A lysine on one of its helices marks the binding site on this target, a riboflavin biosynthesis protein from Bacillales (possibly a single domain of it). The binder is a nanobody. Every structure and outcome here reflects how a predictive model sees the interface, and none comes from a laboratory measurement.

Target sequence: MLVKYKSAFKKIAMGLLSYMPDLKDIKTLTETIHRYEEDEKSKLYLWKKDDDFVGVIGFTEQADGTRLLEHVCVNPSFRSEGIGVKMVCTLEDRLDAKFIGNESTEPFLNNCQSHRTNLET

Starting nanobody: QVQLQESGGGLVQAGGSLRLSCAASGSVASLPFIGWYRQAPGKQRELVAVIVIRLIDYADSVKGRFTISRDNAKNTVYLQMDSLRPEDTAVYYCNALTYSSSGIDYWGQGTQVTVSS

Modelled complex:
């Protein structure tokens, strides 16, 4: 279940985001979260399973109106449950929009489309 | 719930060393955020050292002098403090979170470190 980021979740979001390849030091991690807090075009969500946050997903709306999916991270203990794909598909449905990806998020987008095709067929 | 208990504070001469311990009631290996804060009289509490999963960082004022580490078998986090200065005098607090959606931080009661000149 997607829950919108708020500052009370900052330290948990830091832990989840630390698995991104481009967030390899705490300064960069802190600056990234600060951007999600301050930039109205950048949105961050957490995935709640039971009473815990186990994933995080973030995007930025670009000047041309496209939405770049910047971050998809899942707690390693919950990987292989398809949570990354569920986050992407659920967020696209909530926003009635499609994301474009980067090198790290594109696999989740491709798998989301495959997941939708399988459910519809 | 996580319970945190600090120990190892005390009085030490400038240039000396202390090792603080934070014993946790649960596994420290799985925590998204665990670290040390300090608060000197009349100042705001400040982050000293942190472990975010595998990333480690320090406040600029303590880099090269302090080392944070974790012993998962003992569920304990350490702060090794070397080359201590009078300005390191403060109450030192252990802080941790779980992945709980409550967002509640867990704090120890603090341990006093006093560095005499």
């Amino acid at each position: 279940m997607l829950v919108k980021y708020k500052s009370a979740f900052k330290k948990i979001a830091m832990g989840l985001l630390s698995y991104m390849p481009d967030l390899k030091d705490i300064k960069t991690l802190t600056e990234t979260i600060h951007r999600y807090e301050e930039d109205e075009k950048s949105k961050l969500y957490l995935w709640k399973k039971d009473d815990d946050f186990v994933g995080v997903i973030g995007f930025t709306e670009q000047a041309d109106g496209t939405r770049l999916l910047e971050h998809v991270c899942v707690n390693p203990s919950f990987r292989s449950e398809g949570i990354g794909v569920k986050m992407v598909c659920t967020l696209e449905d909530r926003l009635d929009a499609k994301f474009i990806g980067n090198e790290s998020t594109e696999p989740f987008l491709n798998n989301c489309q495959s997941h939708r095709t399988n459910l519809e067929t | 719930q996580v319970q945190l208990q600090e120990s190892g504070g005390g009085l030490v001469q400038a240039g000396g060393s202390l090792r603080l311990s934070c014993a946790a009631s649960g596994s420290v290996a799985s925590l998204p955020f665990i670290g040390w804060y300090r608060q000197a009289p009349g100042k705001q509490r400040e982050l000293v050292a942190v472990i975010v999963i595998r990333l480690i960082d320090y406040a600029d004022s303590v880099k090269g002098r302090f080392t944070i580490s974790r012993d998962n078998a003992k569920n304990t986090v350490y702060l090794q403090m070397d080359s201590l200065r009078p300005e390191d005098t403060a109450v030192y607090y252990c802080n941790a979170l779980t992945y709980s959606s409550s967002g509640i931080d867990y704090w120890g009661q603090g341990t006093q470190v006093t560095v005499s000149s």

Numbering is sequential along each chain, without an antibody scheme. That lysine is the target's Lys11, and at the start it is surrounded by the binder's Phe33, Tyr37, Asn95, Leu97 and Asp105. The binder's CDR2 lies against the target between Met14 and Ile26, while CDR3 reaches the target's Asp51, Asp52 and Phe53.

## Mutant 1: F33V and I53F

The binder's Phe33, in CDR1, rests on the target's Lys11 and Met14, and its Ile53, in CDR2, on Gly15 and Tyr19. Do F33V and I53F tend to improve or spoil predicted binding?

Prediction: They seem to do neither, so the starting design stays. The binder's new Phe53 adds the target's Ile12 and Leu16, and its Arg54 gains a hydrogen bond to the Ser18 backbone, but the smaller Val33 loses Met14. Gains and losses may cancel.

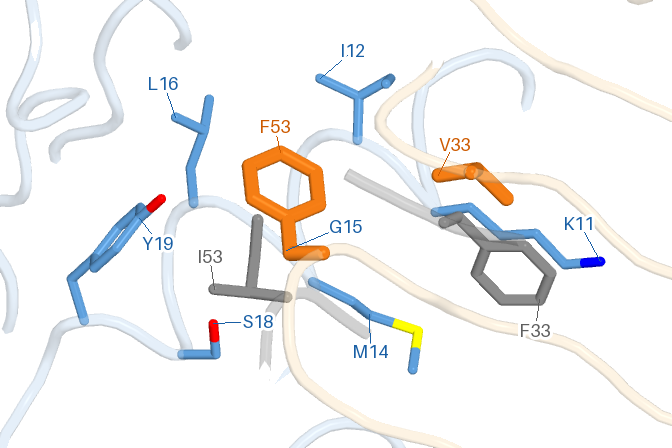
F33V and I53F near the target's Lys11, Met14 and Tyr19, with old side chains gray, new ones orange and target residues blue. In every panel, a dashed line is a polar contact in that particular model; the text follows the consensus of the predictions, so the two can differ.

## Mutant 2: F33W and S100R

The binder's Phe33 contacts the target's Lys11 and Met14, while Ser100, in CDR3, only grazes Ile12 and the stretch from Asp51 to Phe53. Does predicted binding get worse or better with F33W and S100R?

Prediction: Better, most likely, and both mutations carry forward. Trp33 keeps the same partners with a broader ring, and Arg100 lies against the target's Asp51 and forms a salt bridge with Asp52. Either mutation could be responsible.

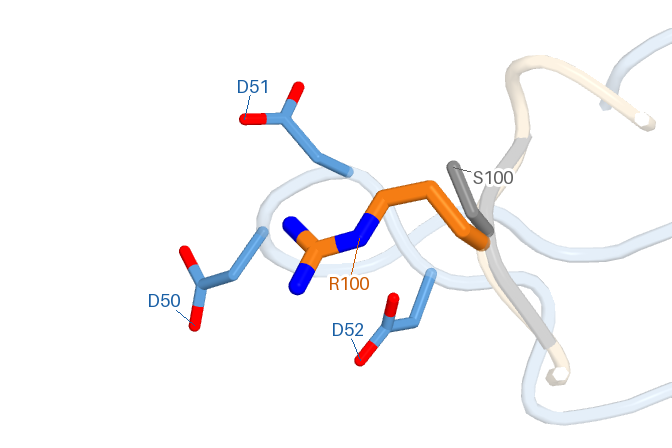
S100R beside the target's Asp50, Asp51 and Asp52.

## Mutant 3: I53L and L55E

In CDR2, Ile53 touches the target's Gly15 and Tyr19, and Leu55 nestles among Ser18, Lys24, Asp25, Ile26 and Leu29. Is the I53L, L55E mutant an improvement over the best design so far?

Prediction: No, it is a large step backward. The model cannot place this binder reliably, so there are no contacts to read. A negative charge near the target's Asp25, Ile26 and Leu29 is a plausible cause, though I53L may contribute.

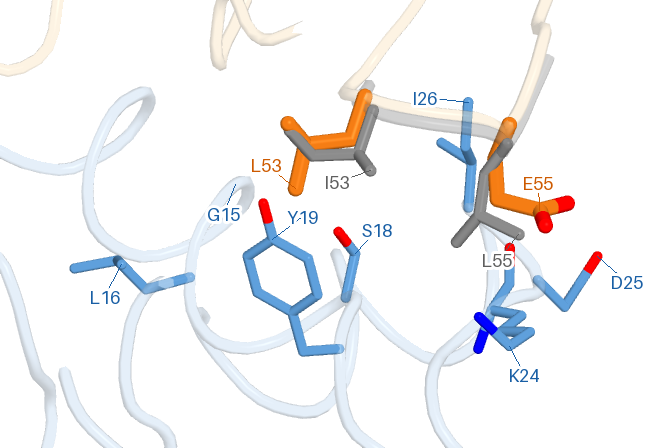
I53L and L55E with the target's Gly15, Tyr19, Asp25 and Ile26.

## Mutant 4: Y99Q

Tyr99, in CDR3, lies on the target's Ile12 and Leu16 and makes a backbone-to-backbone hydrogen bond with its Phe53. Would the Y99Q mutant be expected to bind less well than the best design so far?

Prediction: Yes, far less well. Gln99 keeps the backbone bond and adds a hydrogen bond to the target's Asn75, but leaves Ile12 and Leu16. A polar contact apparently cannot replace a ring covering these nonpolar side chains.

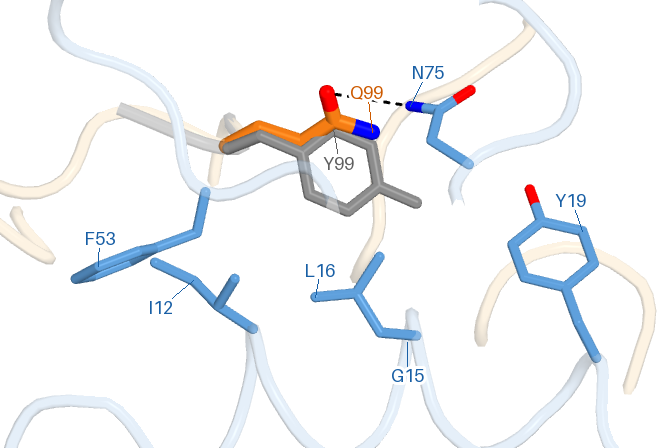
Y99Q among the target's Ile12, Leu16, Phe53 and Asn75.

## Mutant 5: V50T

Val50, in CDR2, only brushes the target's Ile26. Suppose you need a binder at least as good as the best design so far. Does V50T clear that bar?

Prediction: Yes, it roughly matches it, but is not adopted. Thr50 has a similar shape and is just as marginal, which probably explains why its hydroxyl matters little.

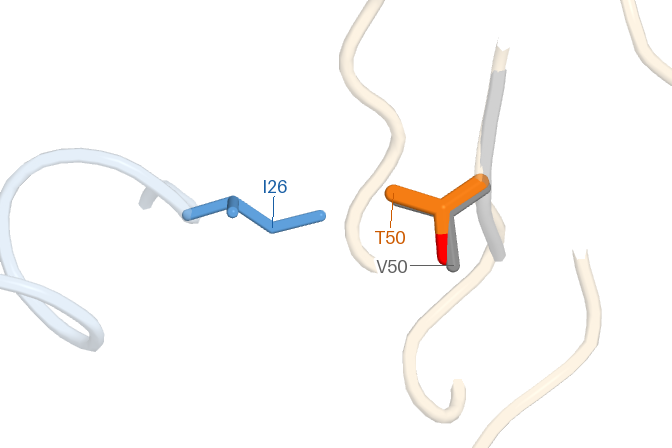
V50T near the target's Ile26.

## Mutant 6: Y99W

The binder's Tyr99 covers the target's Ile12 and Leu16 while its backbone pairs with Phe53. Does Y99W tend to improve or spoil predicted binding?

Prediction: It tends to improve it, and this becomes the best design so far. Trp99 keeps those contacts and extends to the target's Gly15 and Asp52. Glycine leaves room on the helix surface, which the larger ring appears to fill. Together with Y99Q, this suggests the position rewards broad aromatic coverage.

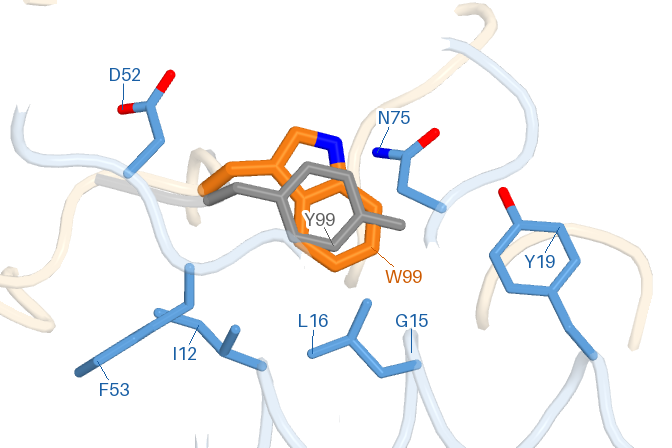
Y99W with the target's Ile12, Gly15, Leu16, Asp52 and Phe53.

## Mutant 7: I104T

Ile104, in CDR3, has no consistent contact with the target. Does predicted binding get worse or better with I104T?

Prediction: Most likely neither, and Ile104 stays. Thr104 also remains clear of the target, so the added polarity has little chance to affect the interface.

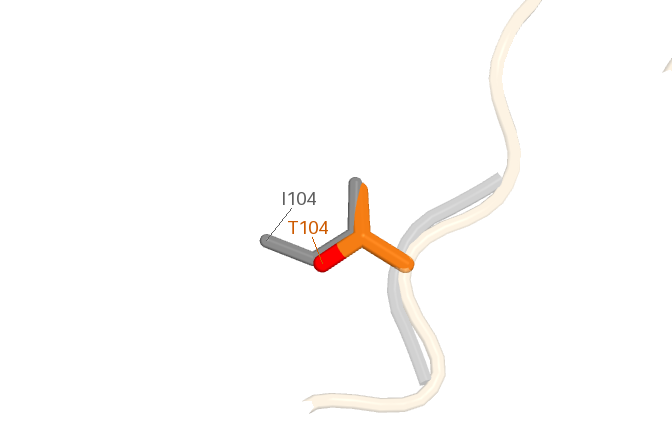
I104T, with no target residue near enough to draw.

## Mutant 8: D105Q

Asp105, in CDR3, forms a salt bridge with the target's Lys11. Is D105Q an improvement over the best design so far?

Prediction: No, it is on par, and Asp105 is kept. Gln105 hydrogen-bonds to Lys11 and leans against it. A neutral polar partner seems to serve about as well as a charged one here.

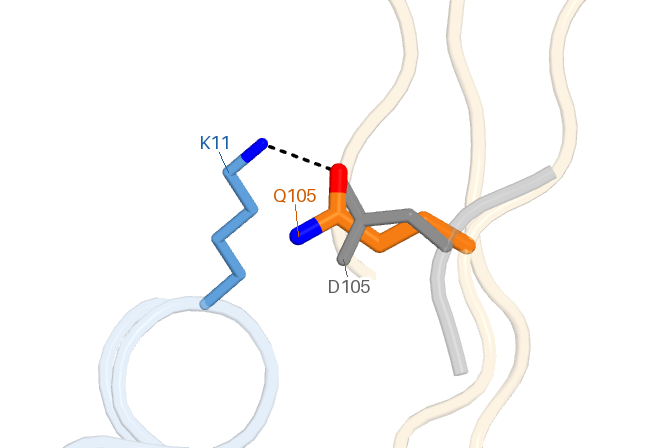
D105Q beside the target's Lys11.

## Mutant 9: I56N and T98V

Ile56, in CDR2, skims the target's Ile26, and Thr98, in CDR3, skims Ile12. Would the I56N, T98V mutant be expected to bind less well than the best design so far?

Prediction: Yes, much less well. Both new residues touch the target as lightly as the old ones, so the contacts do not explain the loss. One or both mutations might disturb the binder's own loops.

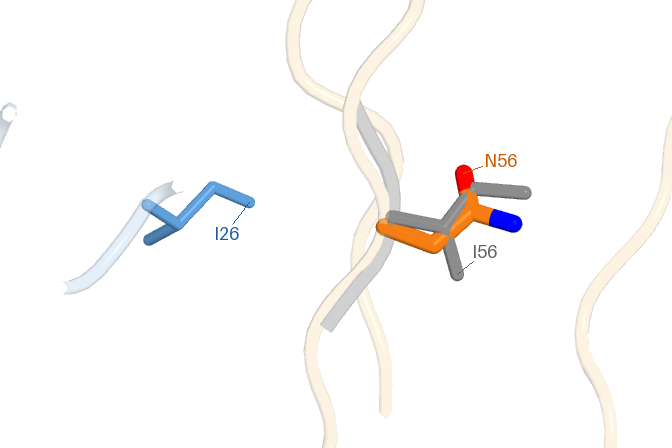
I56N near the target's Ile26.

## Mutant 10: V52Q and W99R

Val52, in CDR2, sits against the target's Met14 and Ile26. The binder's Trp99 spans Ile12, Gly15, Leu16 and Asp52, with its backbone bonded to Phe53. Does the V52Q, W99R mutant at least equal the best design so far?

Prediction: No, it falls far short, and no dependable binding arrangement emerges. Both mutations put polar or charged groups on largely nonpolar surfaces, so either could be to blame.

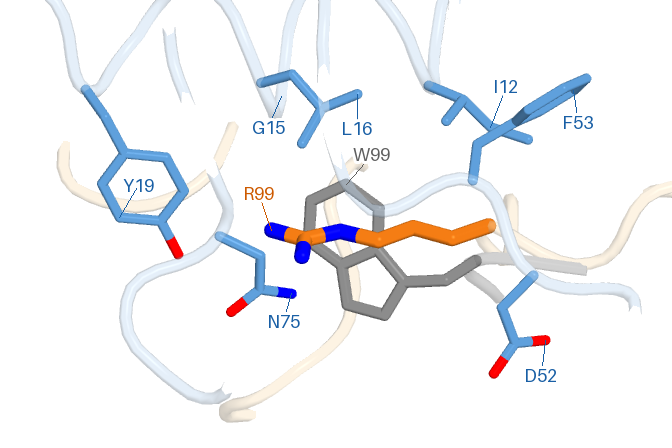
W99R laid onto the earlier design's pose, near the target's Ile12, Leu16 and Asp52.

## Mutant 11: L55Q

The binder's Leu55 fits against the target's Lys24, Asp25, Ile26 and Leu29. Does L55Q tend to improve or spoil predicted binding?

Prediction: It tends to spoil it badly. Gln55 hydrogen-bonds to the target backbone at Leu23 and Asp25 and still touches Lys24, but gives up Ile26 and Leu29. As at binder position 99, new hydrogen bonds seem a poor trade for nonpolar packing.

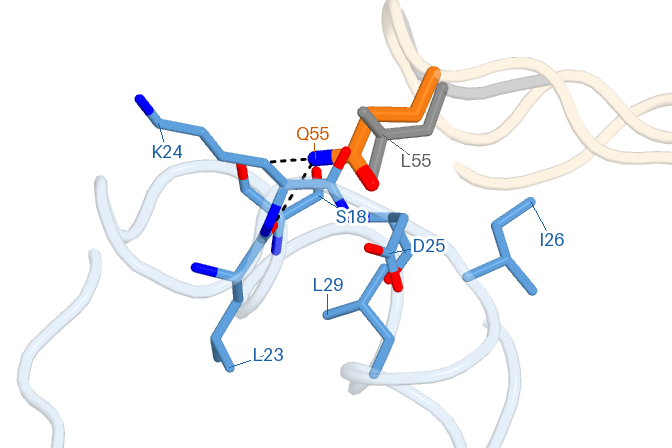
L55Q among the target's Leu23, Lys24, Asp25, Ile26 and Leu29.

## Mutant 12: I56T and S101R

The binder's Ile56 lies at the fringe of the target's Ile26. Ser101, in CDR3, tucks against Lys48 and Phe53 and hydrogen-bonds to the Asp51 backbone through both its side chain and its backbone. Does predicted binding get worse or better with I56T and S101R?

Prediction: Worse, most likely. Arg101 trades serine's contacts for a backbone hydrogen bond to the target's Asp52, and the binder's Trp99 loses Gly15 and Asp52. Arginine may be too bulky here, although Thr56, still peripheral, could share the blame.

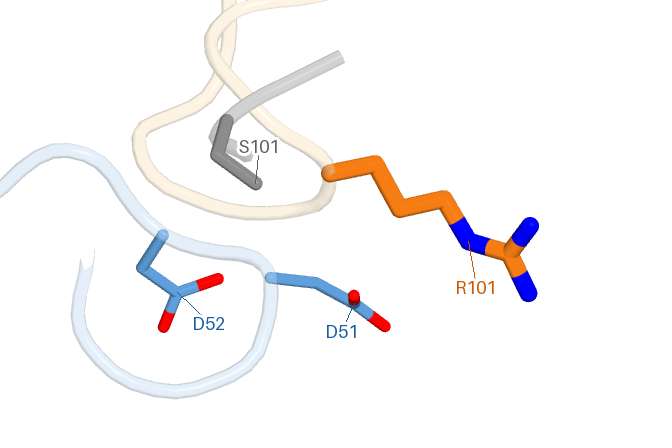
S101R near the target's Asp51 and Asp52, with the old binder laid onto the new pose.

## Mutant 13: L55I and R100K

The binder's Leu55 meets the target's Lys24, Asp25, Ile26 and Leu29, and its Arg100 forms a salt bridge with Asp52. Is the L55I, R100K mutant an improvement over the best design so far?

Prediction: No, it is a step backward. Lys100 preserves the salt bridge, while Ile55 picks up the target's Ser18 but misses Leu29, and the binder's Val52 loses Met14. Side-chain shape at position 55 may matter, but the two mutations are not tested apart.

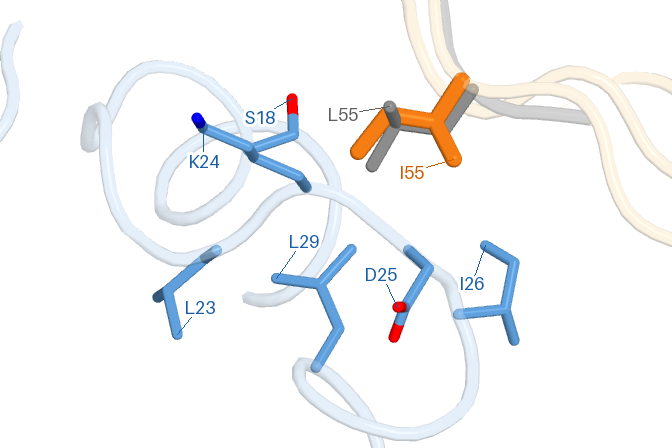
L55I with the target's Ser18, Lys24, Asp25, Ile26 and Leu29.

## Mutant 14: L97V and R100S

In CDR3, Leu97 rests on the target's Lys11, and Arg100 pairs with Asp52. Would the L97V, R100S mutant be expected to bind less well than the best design so far?

Prediction: No, it is expected to bind better, and both mutations carry forward. Val97 touches both Lys11 and Ile12, while the restored Ser100 makes only glancing contact. The compact valine may seat better on the helix. Neither mutation is isolated, but the salt bridge to the target's Asp52 looks dispensable.

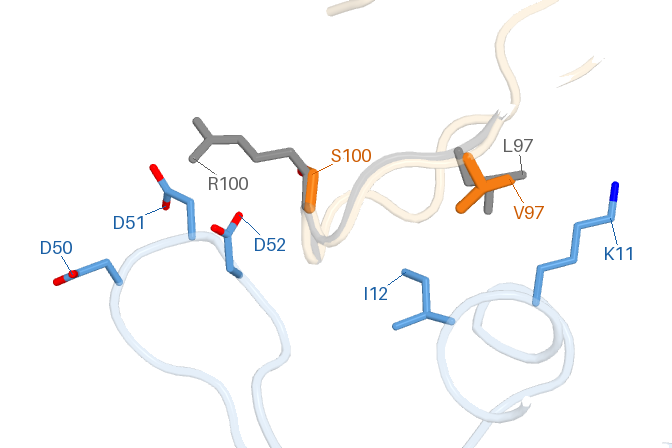
L97V and R100S near the target's Lys11, Ile12, Asp51 and Asp52.

## Mutant 15: W33Y and V52K

The binder's Trp33 covers the target's Lys11 and Met14, and its Val52 bridges Met14 and Ile26. Does the W33Y, V52K mutant hold its own against the best design so far?

Prediction: No, it falls short by a wide margin. Tyr33 loses Met14 and Lys52 loses Ile26, while the binder's Val97 and Trp99 slip from Ile12 and Gly15, respectively. A smaller ring and a charge on this nonpolar patch could each contribute.

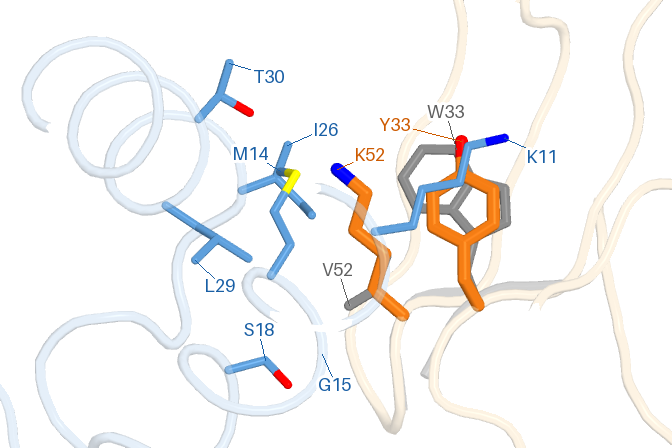
W33Y and V52K around the target's Lys11, Met14 and Ile26.

## Mutant 16: I53V

The binder's Ile53 lies against the target's Gly15 and Tyr19. Does I53V tend to improve or spoil predicted binding?

Prediction: It seems to do neither, so Ile53 remains. Val53 reaches the same partners, suggesting that isoleucine's extra carbon adds little.

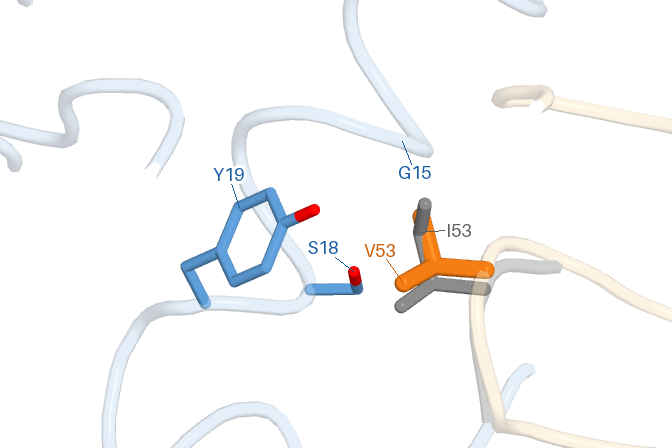
I53V beside the target's Gly15, Ser18 and Tyr19.

## What the predictions favor

The best design overall is mutant 14, which differs from the start by F33W, L97V and Y99W. Its interface is modelled with confidence, and it is predicted to bind far better than the starting nanobody.

Final sequence: QVQLQESGGGLVQAGGSLRLSCAASGSVASLPWIGWYRQAPGKQRELVAVIVIRLIDYADSVKGRFTISRDNAKNTVYLQMDSLRPEDTAVYYCNAVTWSSSGIDYWGQGTQVTVSS

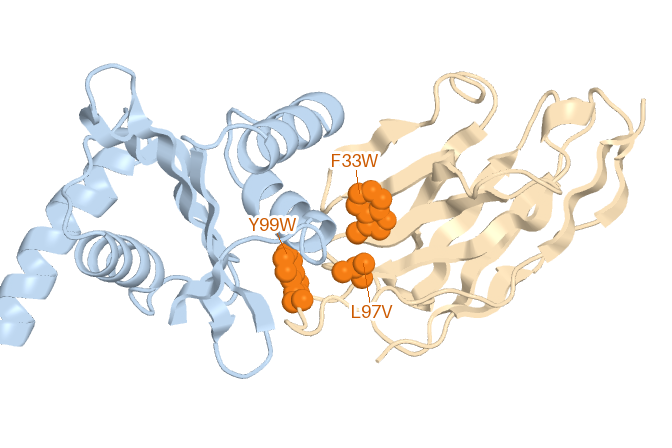
The final complex, with the target pale blue, the binder pale orange and side chains that differ from the start as orange spheres.

The predictions favor nonpolar coverage of the target's helices. Single mutations give the clearest evidence: binder position 99 prefers a large aromatic ring over the target's Ile12, Gly15 and Leu16, and position 55 prefers leucine to glutamine beside Ile26. Paired mutations suggest, less firmly, tryptophan at 33 over Lys11 and Met14, and valine at 52 and 97.

Polar contacts complete the fit. The binder's Tyr37 and Asn95 hydrogen-bond to the target's Lys11, with either aspartate or glutamine alongside at 105. The binder's backbone at 99 pairs with the target's Phe53, and a small serine at 101 holds the Asp51 backbone. Binder positions 50, 53 and 104 tolerate modest changes, and 100 does not appear to need a charge.

The predictions argue against polar or charged side chains at binder positions 52, 55 and 99, even when they add hydrogen bonds, and possibly against bulk at 101. Positions 56 and 98 also call for caution, since mutants altering them fare worse despite their light contact with the target.